# Reshaping a minibinder against Ferredoxin-1

The target is Ferredoxin-1: MPLNKLTLMPDRVEILLPDGSCLTDIEYERPEQLIPFGCRSGACGACVIEVLDGSASLGEADPDERDFLEDLGRADGNHRLACQCRLLGAATVRVAQQ

The starting binder is: NHHENVSPEAREIMRKSFELMREILPMFERRGQSVEFKKIVVRNNIKRLIRRYSKIGDKEAVRVLRELLEEVKGMSSAEELKRFVERHVRELQ

Computed backbone of the complex, before any changes:
């Protein structure tokens, strides 16, 4: 089973997850709270990340996610709800400033 | 009560969504999030339900949810949002 690398900026934390893993799985890999998850169902907006590289590697946002990000002022196409992402290749992200 | 004409299945799903909102609003209060942010979250959850029941063709659920969406639009405080969410958890039982 292939592993994919998720890099979290600015500290360059690198995490390897099996292909197709939800990004919530980083909570099992590291004890620190690298991404501030909340509901983990796409409903709350706590986990917004900016995608710095590899957006195609994070799976597609559905219309509900896109609409929510637009309402949050993140419509420019480089933001995701981390709890709704699957890691399908290498990607680099950082937690969005709230 | 507007919810009485909504099917039991739709009421259950709506109730679970409002229960989630009841749980997440205190989290955002502790994190110092604005009332506007919290309104966006509540509106988002209602809008997701509207999209769901529009696809199914459940006109009564959509009508009720649109009324709730308008109600939230007029709110200006965290206390109003909390009361709104708690009321609808009770009414959707």
């Amino acid at each position: 089973m292939p592993l994919n690398k998720l890099t979290l900026m600015p500290d360059r934390v690198e995490i390897l997850l099996p292909d197709g893993s939800c990004l919530t799985d980083i909570e099992y890999e590291r004890p620190e709270q690298l991404i501030p998850f909340g509901c983990r169902s796409g409903a709350c907006g706590a986990c917004v990340i900016e995608v710095l590289d590899g957006s195609a590697s994070l799976g597609e946002a559905d219309p509900d996610e896109r609409d929510f990000l637009e309402d949050l002022g993140r419509a420019d196409g480089n933001h995701r709800l981390a709890c709704q992402c699957r890691l399908l290749g290498a990607a680099t992200v950082r937690v969005a400033q709230q | 009560n507007h919810h009485e004409n909504v099917s039991p299945e739709a009421r259950e799903i709506m109730r679970k969504s409002f229960e989630l909102m009841r749980e997440i609003l205190p989290m955002f209060e502790r994190r110092g999030q604005s009332v506007e942010f919290k309104k966006i979250v509540v509106r988002n959850n209602i809008k997701r339900l509207i999209r769901r029941y529009s696809k199914i063709g459940d006109k009564e659920a959509v009508r009720v949810l649109r009324e709730l969406l308008e109600e939230v639009k007029g709110m200006s405080s965290a206390e109003e949002l909390k009361r709104f969410v708690e009321r609808h958890v009770r009414e959707l039982q």

All structures here are computed rather than measured, so every effect on binding is a prediction.

## The target's helical face and cysteine loop

Predicted binding by the first design, Gln33Ala/Ile40Trp/Asn44Val, falls far behind that of the starting binder, which remains our working design. Originally, binder Ile40 rests against target Phe68, Asp71 and Leu72, binder Asn44 shares that phenylalanine, and binder Gln33 grazes target Gln98. The variant cannot be placed reliably on the target, so crowding by tryptophan is only a guess.

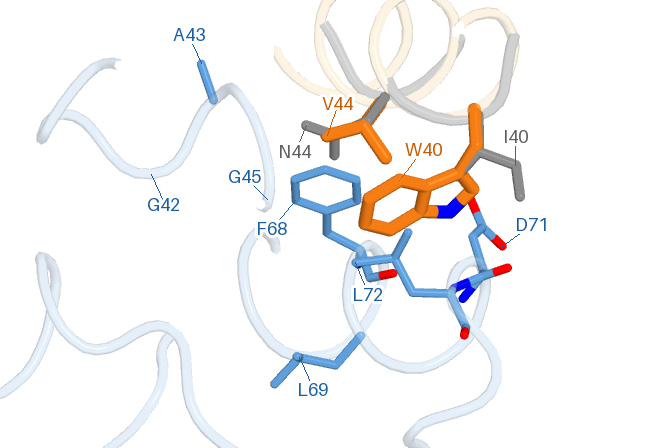
Ile40Trp/Asn44Val overlaid on the earlier pose near target Phe68, Asp71 and Leu72, with old side chains gray, new ones orange and target residues blue. Here and below, any dashes link polar atoms that lie close in one sampled model; the text goes by what most predictions agree on, which may be fewer bonds.

For Met27Val, the affinity forecast is a decline. Methionine reaches from the binder's first helix to target Gly38, while valine makes no lasting contact, probably because it is too short.

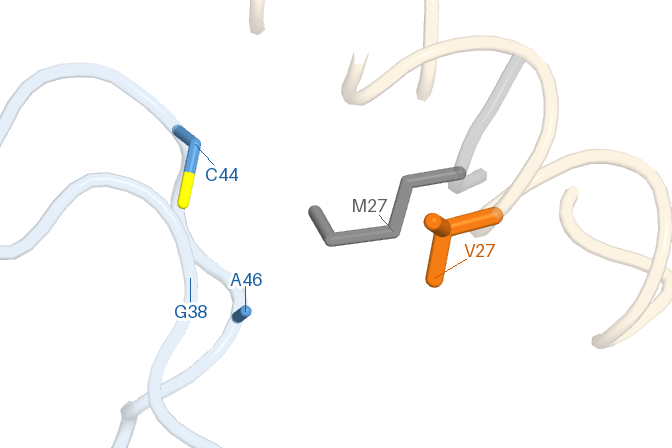
Met27Val beside target Gly38, Cys44 and Ala46.

As a result of Asn45Trp, predicted affinity drops. This second-helix position trades a hydrogen bond to the target's Ala43 backbone for packing on target Cys39, Ala43 and Cys44. Binder Asn44 takes over the bond, but binder Leu20, Met27 and Arg48 lose contacts, suggesting that the large ring unsettles its neighbors.

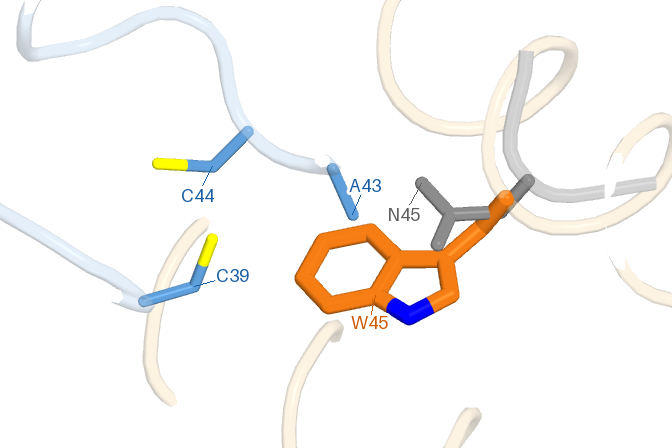
Asn45Trp with target Cys39, Ala43 and Cys44.

When Leu20Phe/Phe28Ser/Arg48Gln is introduced, modeled binding weakens. The new Phe20 adds contact with target Ala43, but serine gives up packing on target Cys44 and Ala46. Glutamine also loses arginine's hydrogen bond to target Gly42 and its contact with target Asp64.

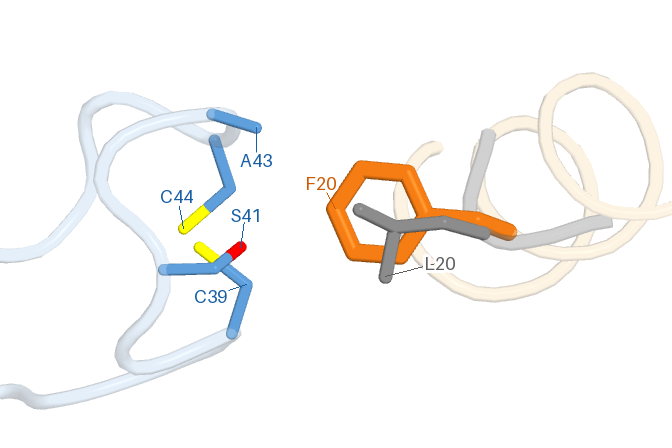
Leu20Phe near target Cys39 and Ala43.

The Leu20Ile/Ile24Tyr/Phe28Tyr design shows reduced predicted binding. Its tyrosines hydrogen-bond to the target backbone at Gly38, Cys39 and Cys44, yet binder positions 20, 27 and 28 let go of target Cys39, Gly38 and Ala46, respectively. Buried hydroxyls must shed water, so their bonds may not repay the lost packing.

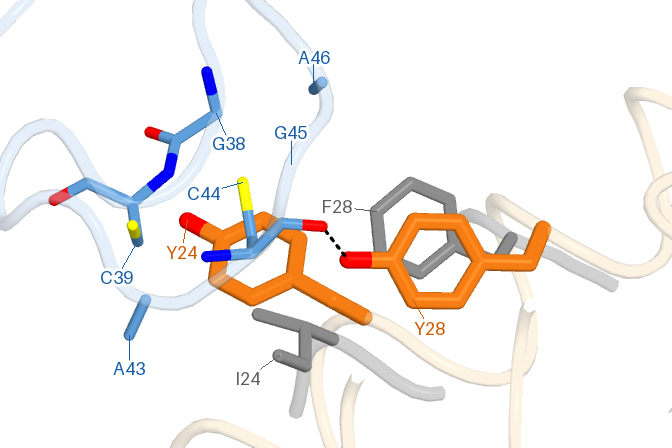
Ile24Tyr/Phe28Tyr alongside target Gly38, Cys39 and Cys44.

## Around target Leu72 and the aspartates

Met27Thr/Phe37Lys/Ile40Met is predicted to be a severely compromised binder. It alters the hydrophobic side chains that meet target Gly38, Phe68 and Leu72. Lysine seems a poor partner for that leucine, but without a dependable model of the complex, the cause stays open.

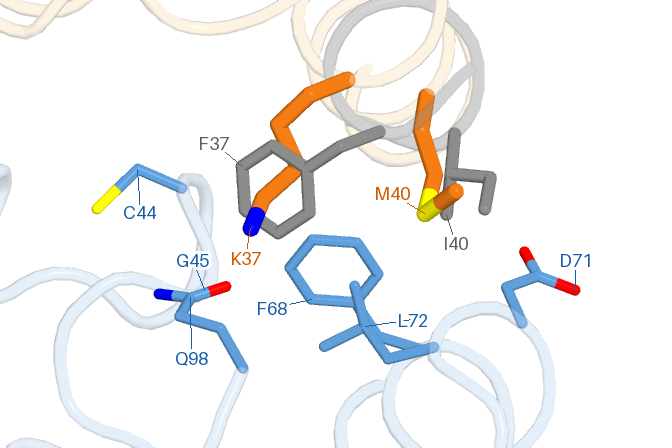
Phe37Lys/Ile40Met with target Phe68, Asp71 and Leu72.

Computed binding by Phe37Tyr/Ile40Lys trails the working design's by a wide margin. Tyrosine keeps target Leu72 and adds hydrogen bonds to the backbone of target Cys44 and Gly45. Lysine bonds to the target's Asp71 backbone, but both it and binder Val41 lose contact with target Phe68. Losing hydrophobic cover on that ring is a plausible cost.

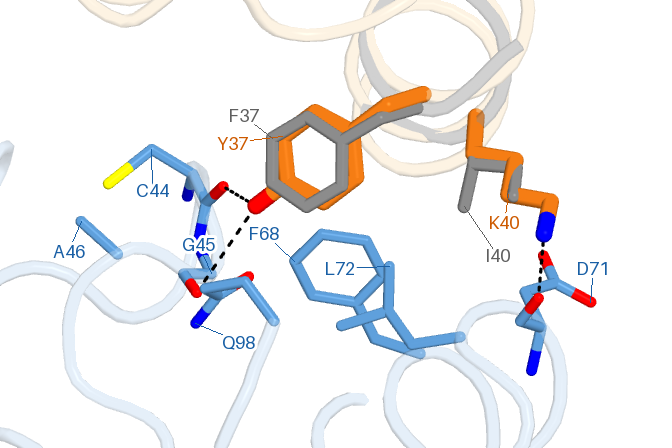
Phe37Tyr/Ile40Lys among target Cys44, Gly45, Phe68, Asp71 and Leu72.

For Phe28Lys/Lys47Asp/Arg51Ser, the affinity forecast is a steep decline. In the working design, binder Lys47 forms salt bridges with target Asp67 and Asp71, and binder Arg51 with target Asp64 and Asp67. No trustworthy arrangement emerges for the variant. Removing those positive charges, adding an acid and losing the binder's Phe28 ring could all contribute.

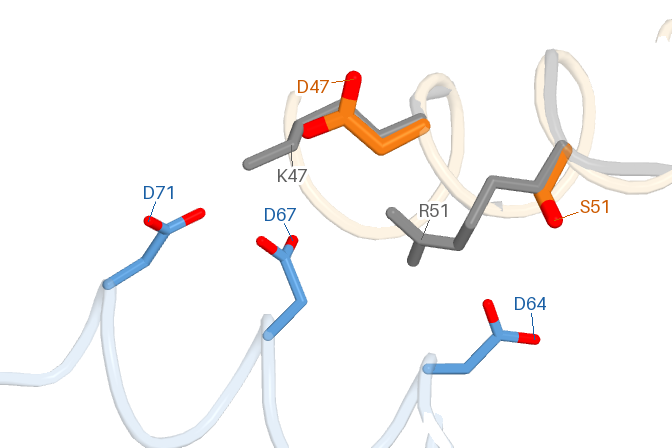
Lys47Asp/Arg51Ser overlaid on the earlier pose, with target Asp64, Asp67 and Asp71.

Phe37Arg/Arg51Gly brings a loss of predicted affinity. The new arginine still touches target Leu72 and hydrogen-bonds to target Gln98, but glycine cannot form salt bridges and may loosen the helix. Binder Lys47 also loses target Asp67, and binder Ile40 loses target Leu72.

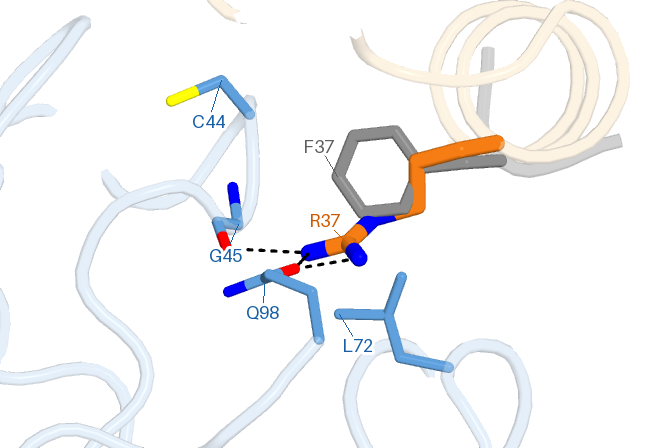
Phe37Arg near target Leu72 and Gln98.

## Along the backbone of the target's loop

When Leu20Ile/Arg31Met enters the working design, computed binding weakens. Isoleucine only brushes target Cys39, and methionine loses arginine's light contacts around target Pro36 and Phe37. Binder Met27 also leaves target Gly38, and a new hydrogen bond from binder Asn44 to target Ala43 apparently does not compensate.

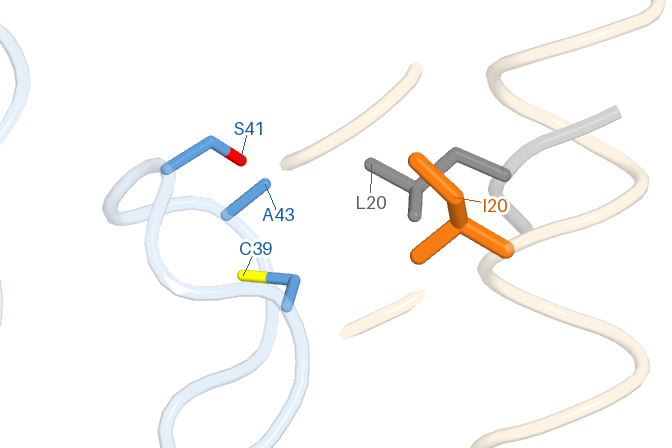
Leu20Ile beside target Cys39, Ser41 and Ala43.

Phe37Tyr/Asn44His/Ala78Ser shows improved predicted binding and becomes the working design. Tyrosine again bonds to the backbone of target Cys44 and Gly45, this time with binder Ile40 intact. Histidine keeps target Phe68, adds packing on target Ala43 and Asp64, and bonds to the target's Gly42 backbone, bridging loop and helix. Binder Ser78 makes no steady contact, so the rings are the likelier contributors, though neither is tested alone.

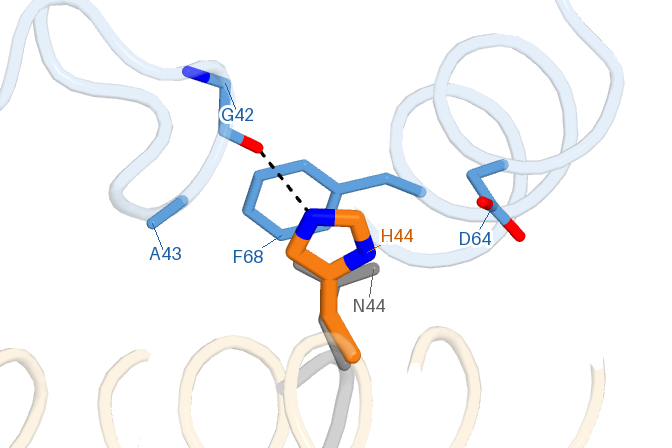
Asn44His among target Gly42, Ala43, Asp64 and Phe68.

Met27Ile/Ile40Trp is modeled as a far poorer binder, with no reliable placement on the target. It replaces the methionine lying against target Gly38 and Cys44 and the isoleucine on the target's helix. Ile40Trp accompanied the same result earlier, which casts suspicion on its bulk without isolating it.

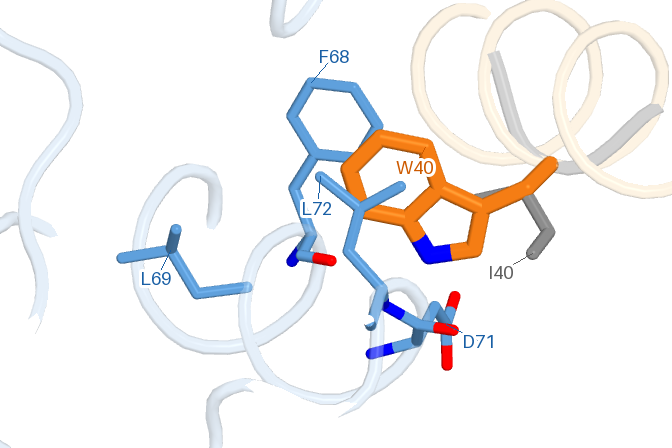
Ile40Trp overlaid on the earlier pose near target Phe68, Asp71 and Leu72.

Predicted binding by Phe28Trp surpasses that of the working design, and the change is kept. Tryptophan retains target Cys44 and Ala46, extends to target Gly45 and Gln98, and hydrogen-bonds to that cysteine's backbone, which phenylalanine's ring cannot do. These gains seem to outweigh the loss of binder Tyr37's backbone bonds and binder Val41's packing on target Cys44.

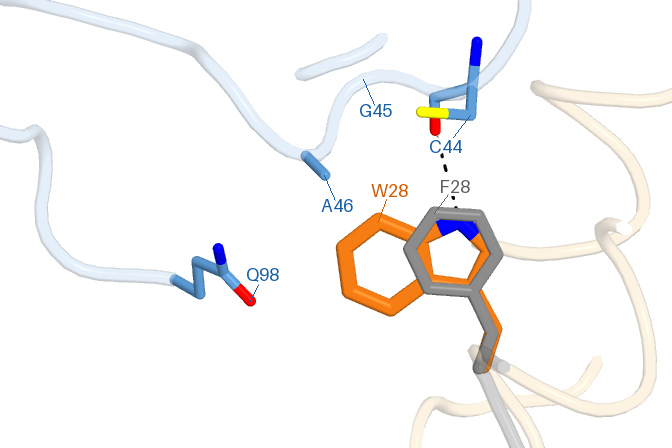
Phe28Trp with target Cys44, Gly45, Ala46 and Gln98.

## The rim and center of the interface

For Arg48Leu/Arg51Lys, the forecast is a sharp fall in affinity. Leucine loses arginine's hydrogen bond to the target's Ser41 backbone and its packing on target Ala43. Lysine keeps the salt bridge to target Asp64 but loses target Asp67 and Pro63. Arginine's broad, branched tip may matter beyond its charge.

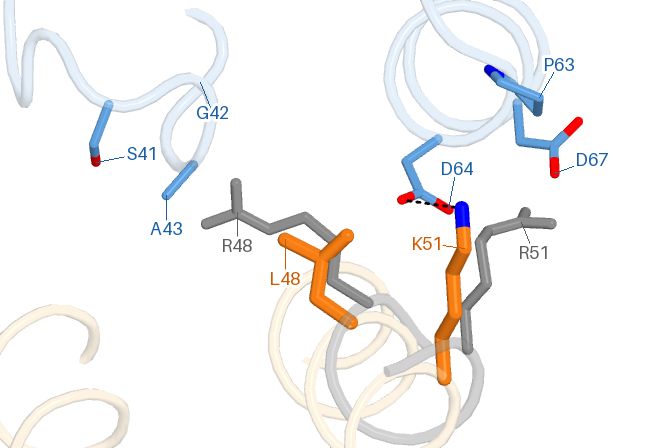
Arg48Leu/Arg51Lys near target Ser41, Asp64 and Asp67.

As a result of Trp28Leu/Gln33Lys, predicted affinity rises, and both changes carry forward. Their own contacts do not explain it: leucine merely skims target Cys44, and lysine, like glutamine before it, hardly reaches target Gln98. However, binder Arg31 now hydrogen-bonds to the backbone of target Pro36 and Phe37, and binder Ile24 gains target Cys39. The smaller leucine may let the first helix settle differently.

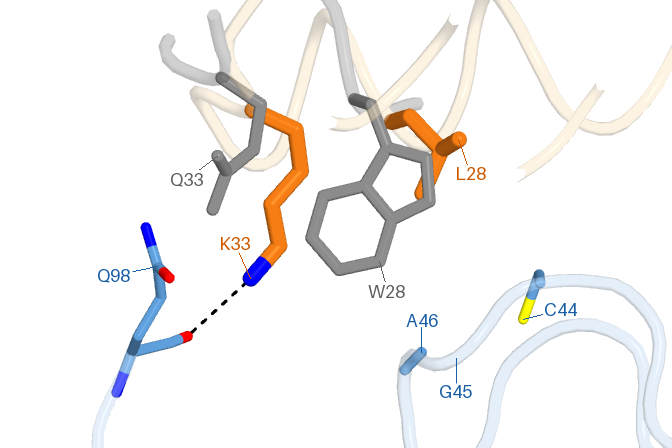
Trp28Leu/Gln33Lys beside target Cys44 and Gln98.

Introducing Ile24Pro weakens modeled binding. Isoleucine spans target Cys39, Ala43 and Cys44, while proline keeps only the last, and binder Tyr37 loses its bond to that cysteine. Proline has less reach and may also distort the first helix.

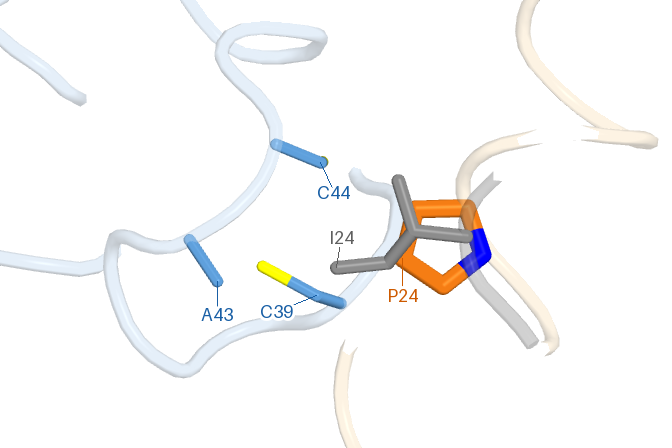
Ile24Pro with target Cys39, Ala43 and Cys44.

Leu20Phe/Asn45Leu/Arg48Gln shows greatly reduced predicted binding. Phenylalanine and leucine still contact target Ala43, but the hydrogen bonds from binder positions 45 and 48 to the target's loop disappear. Binder Arg51 also cedes target Asp67 to binder Lys47. Packing alone seems a poor substitute for pairing with this backbone.

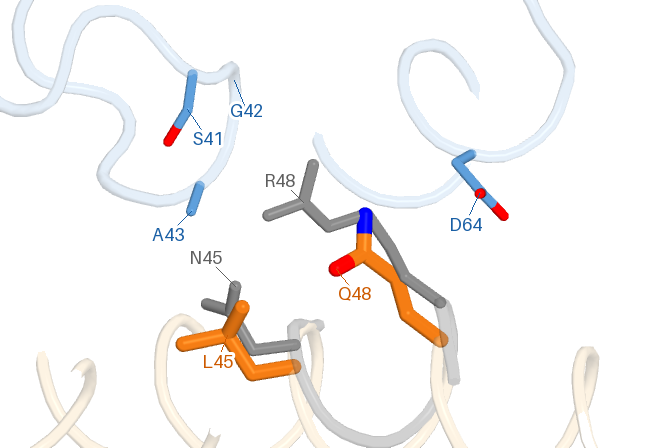
Asn45Leu/Arg48Gln near target Ser41, Ala43 and Asp64.

Lys33Asn/Tyr37Phe/Ile40Met is expected to be a weaker binder. Lacking a hydroxyl, phenylalanine touches target Gly45 and Leu72 without tyrosine's backbone bonds. Methionine keeps target Leu72 but loses target Phe68 and Asp71, and asparagine drops the faint contact with target Gln98.

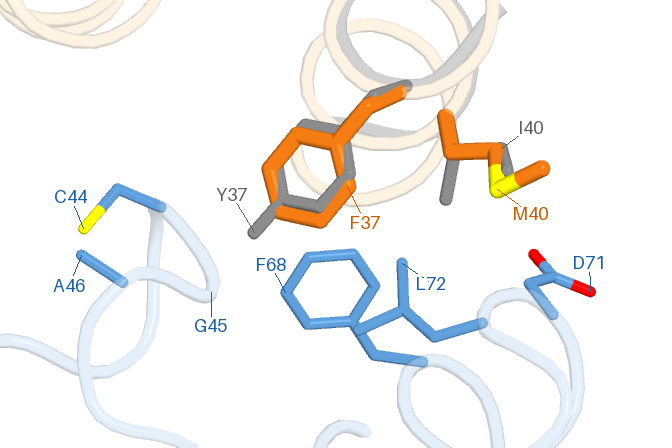
Tyr37Phe/Ile40Met among target Gly45, Phe68, Asp71 and Leu72.

Predicted binding by Tyr37Trp resembles that of the working design, so tyrosine stays. Tryptophan preserves the bond to target Cys44 and the contact with target Leu72, while packing replaces the bond to target Gly45, apparently an even trade.

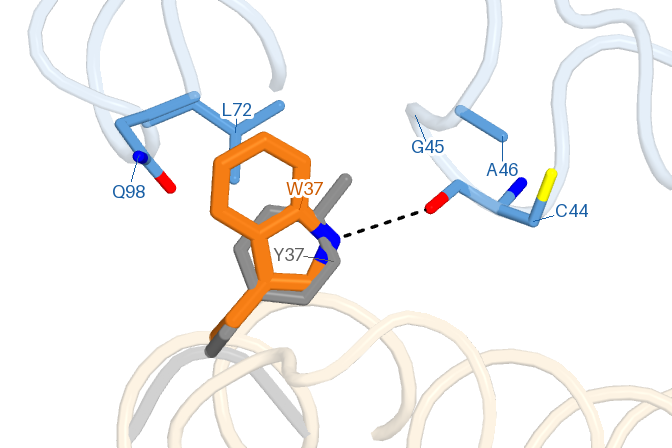
Tyr37Trp beside target Cys44, Gly45 and Leu72.

## The interface as a whole

The best design carries Phe28Leu/Gln33Lys/Phe37Tyr/Asn44His/Ala78Ser. It is predicted to bind far better than the starting binder, through a confidently modeled interface.

Its sequence is: NHHENVSPEAREIMRKSFELMREILPMLERRGKSVEYKKIVVRHNIKRLIRRYSKIGDKEAVRVLRELLEEVKGMSSSEELKRFVERHVRELQ

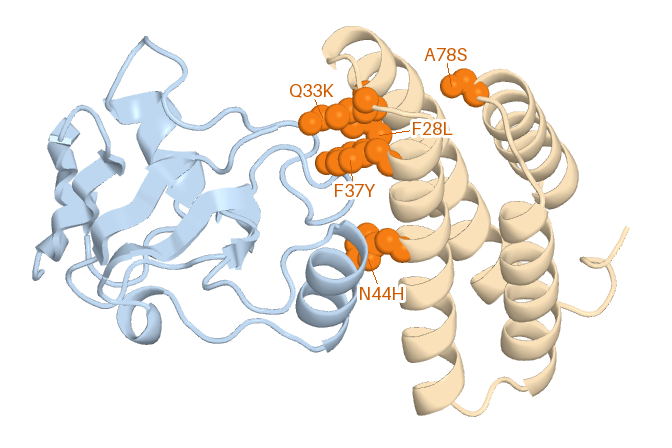
The whole final complex, with the target pale blue, the binder pale orange and side chains that differ from the start as orange spheres.

Against the target's cysteine loop, the predictions favor hydrophobic side chains at binder Leu20, Ile24 and Met27, together with partners for its backbone at binder Arg31, His44, Asn45 and Arg48. Binder position 37 suits an aromatic hydrogen-bond donor, either tyrosine or tryptophan. At binder position 28, tryptophan beats phenylalanine, yet leucine paired with Lys33 does better still, so more direct contact is not always preferable.

Against the target's helix, they favor compact hydrophobic residues at binder Ile40 and Val41 to cover target Phe68, and positive charges at binder Lys47 and Arg51 to meet the aspartates. Every design replacing binder Ile40, Lys47, Arg48 or Arg51 fares worse, though always alongside other changes. The clearest things to avoid in the binder, each predicted to weaken binding on its own, are proline at 24, a short valine at 27 and a bulky tryptophan at 45.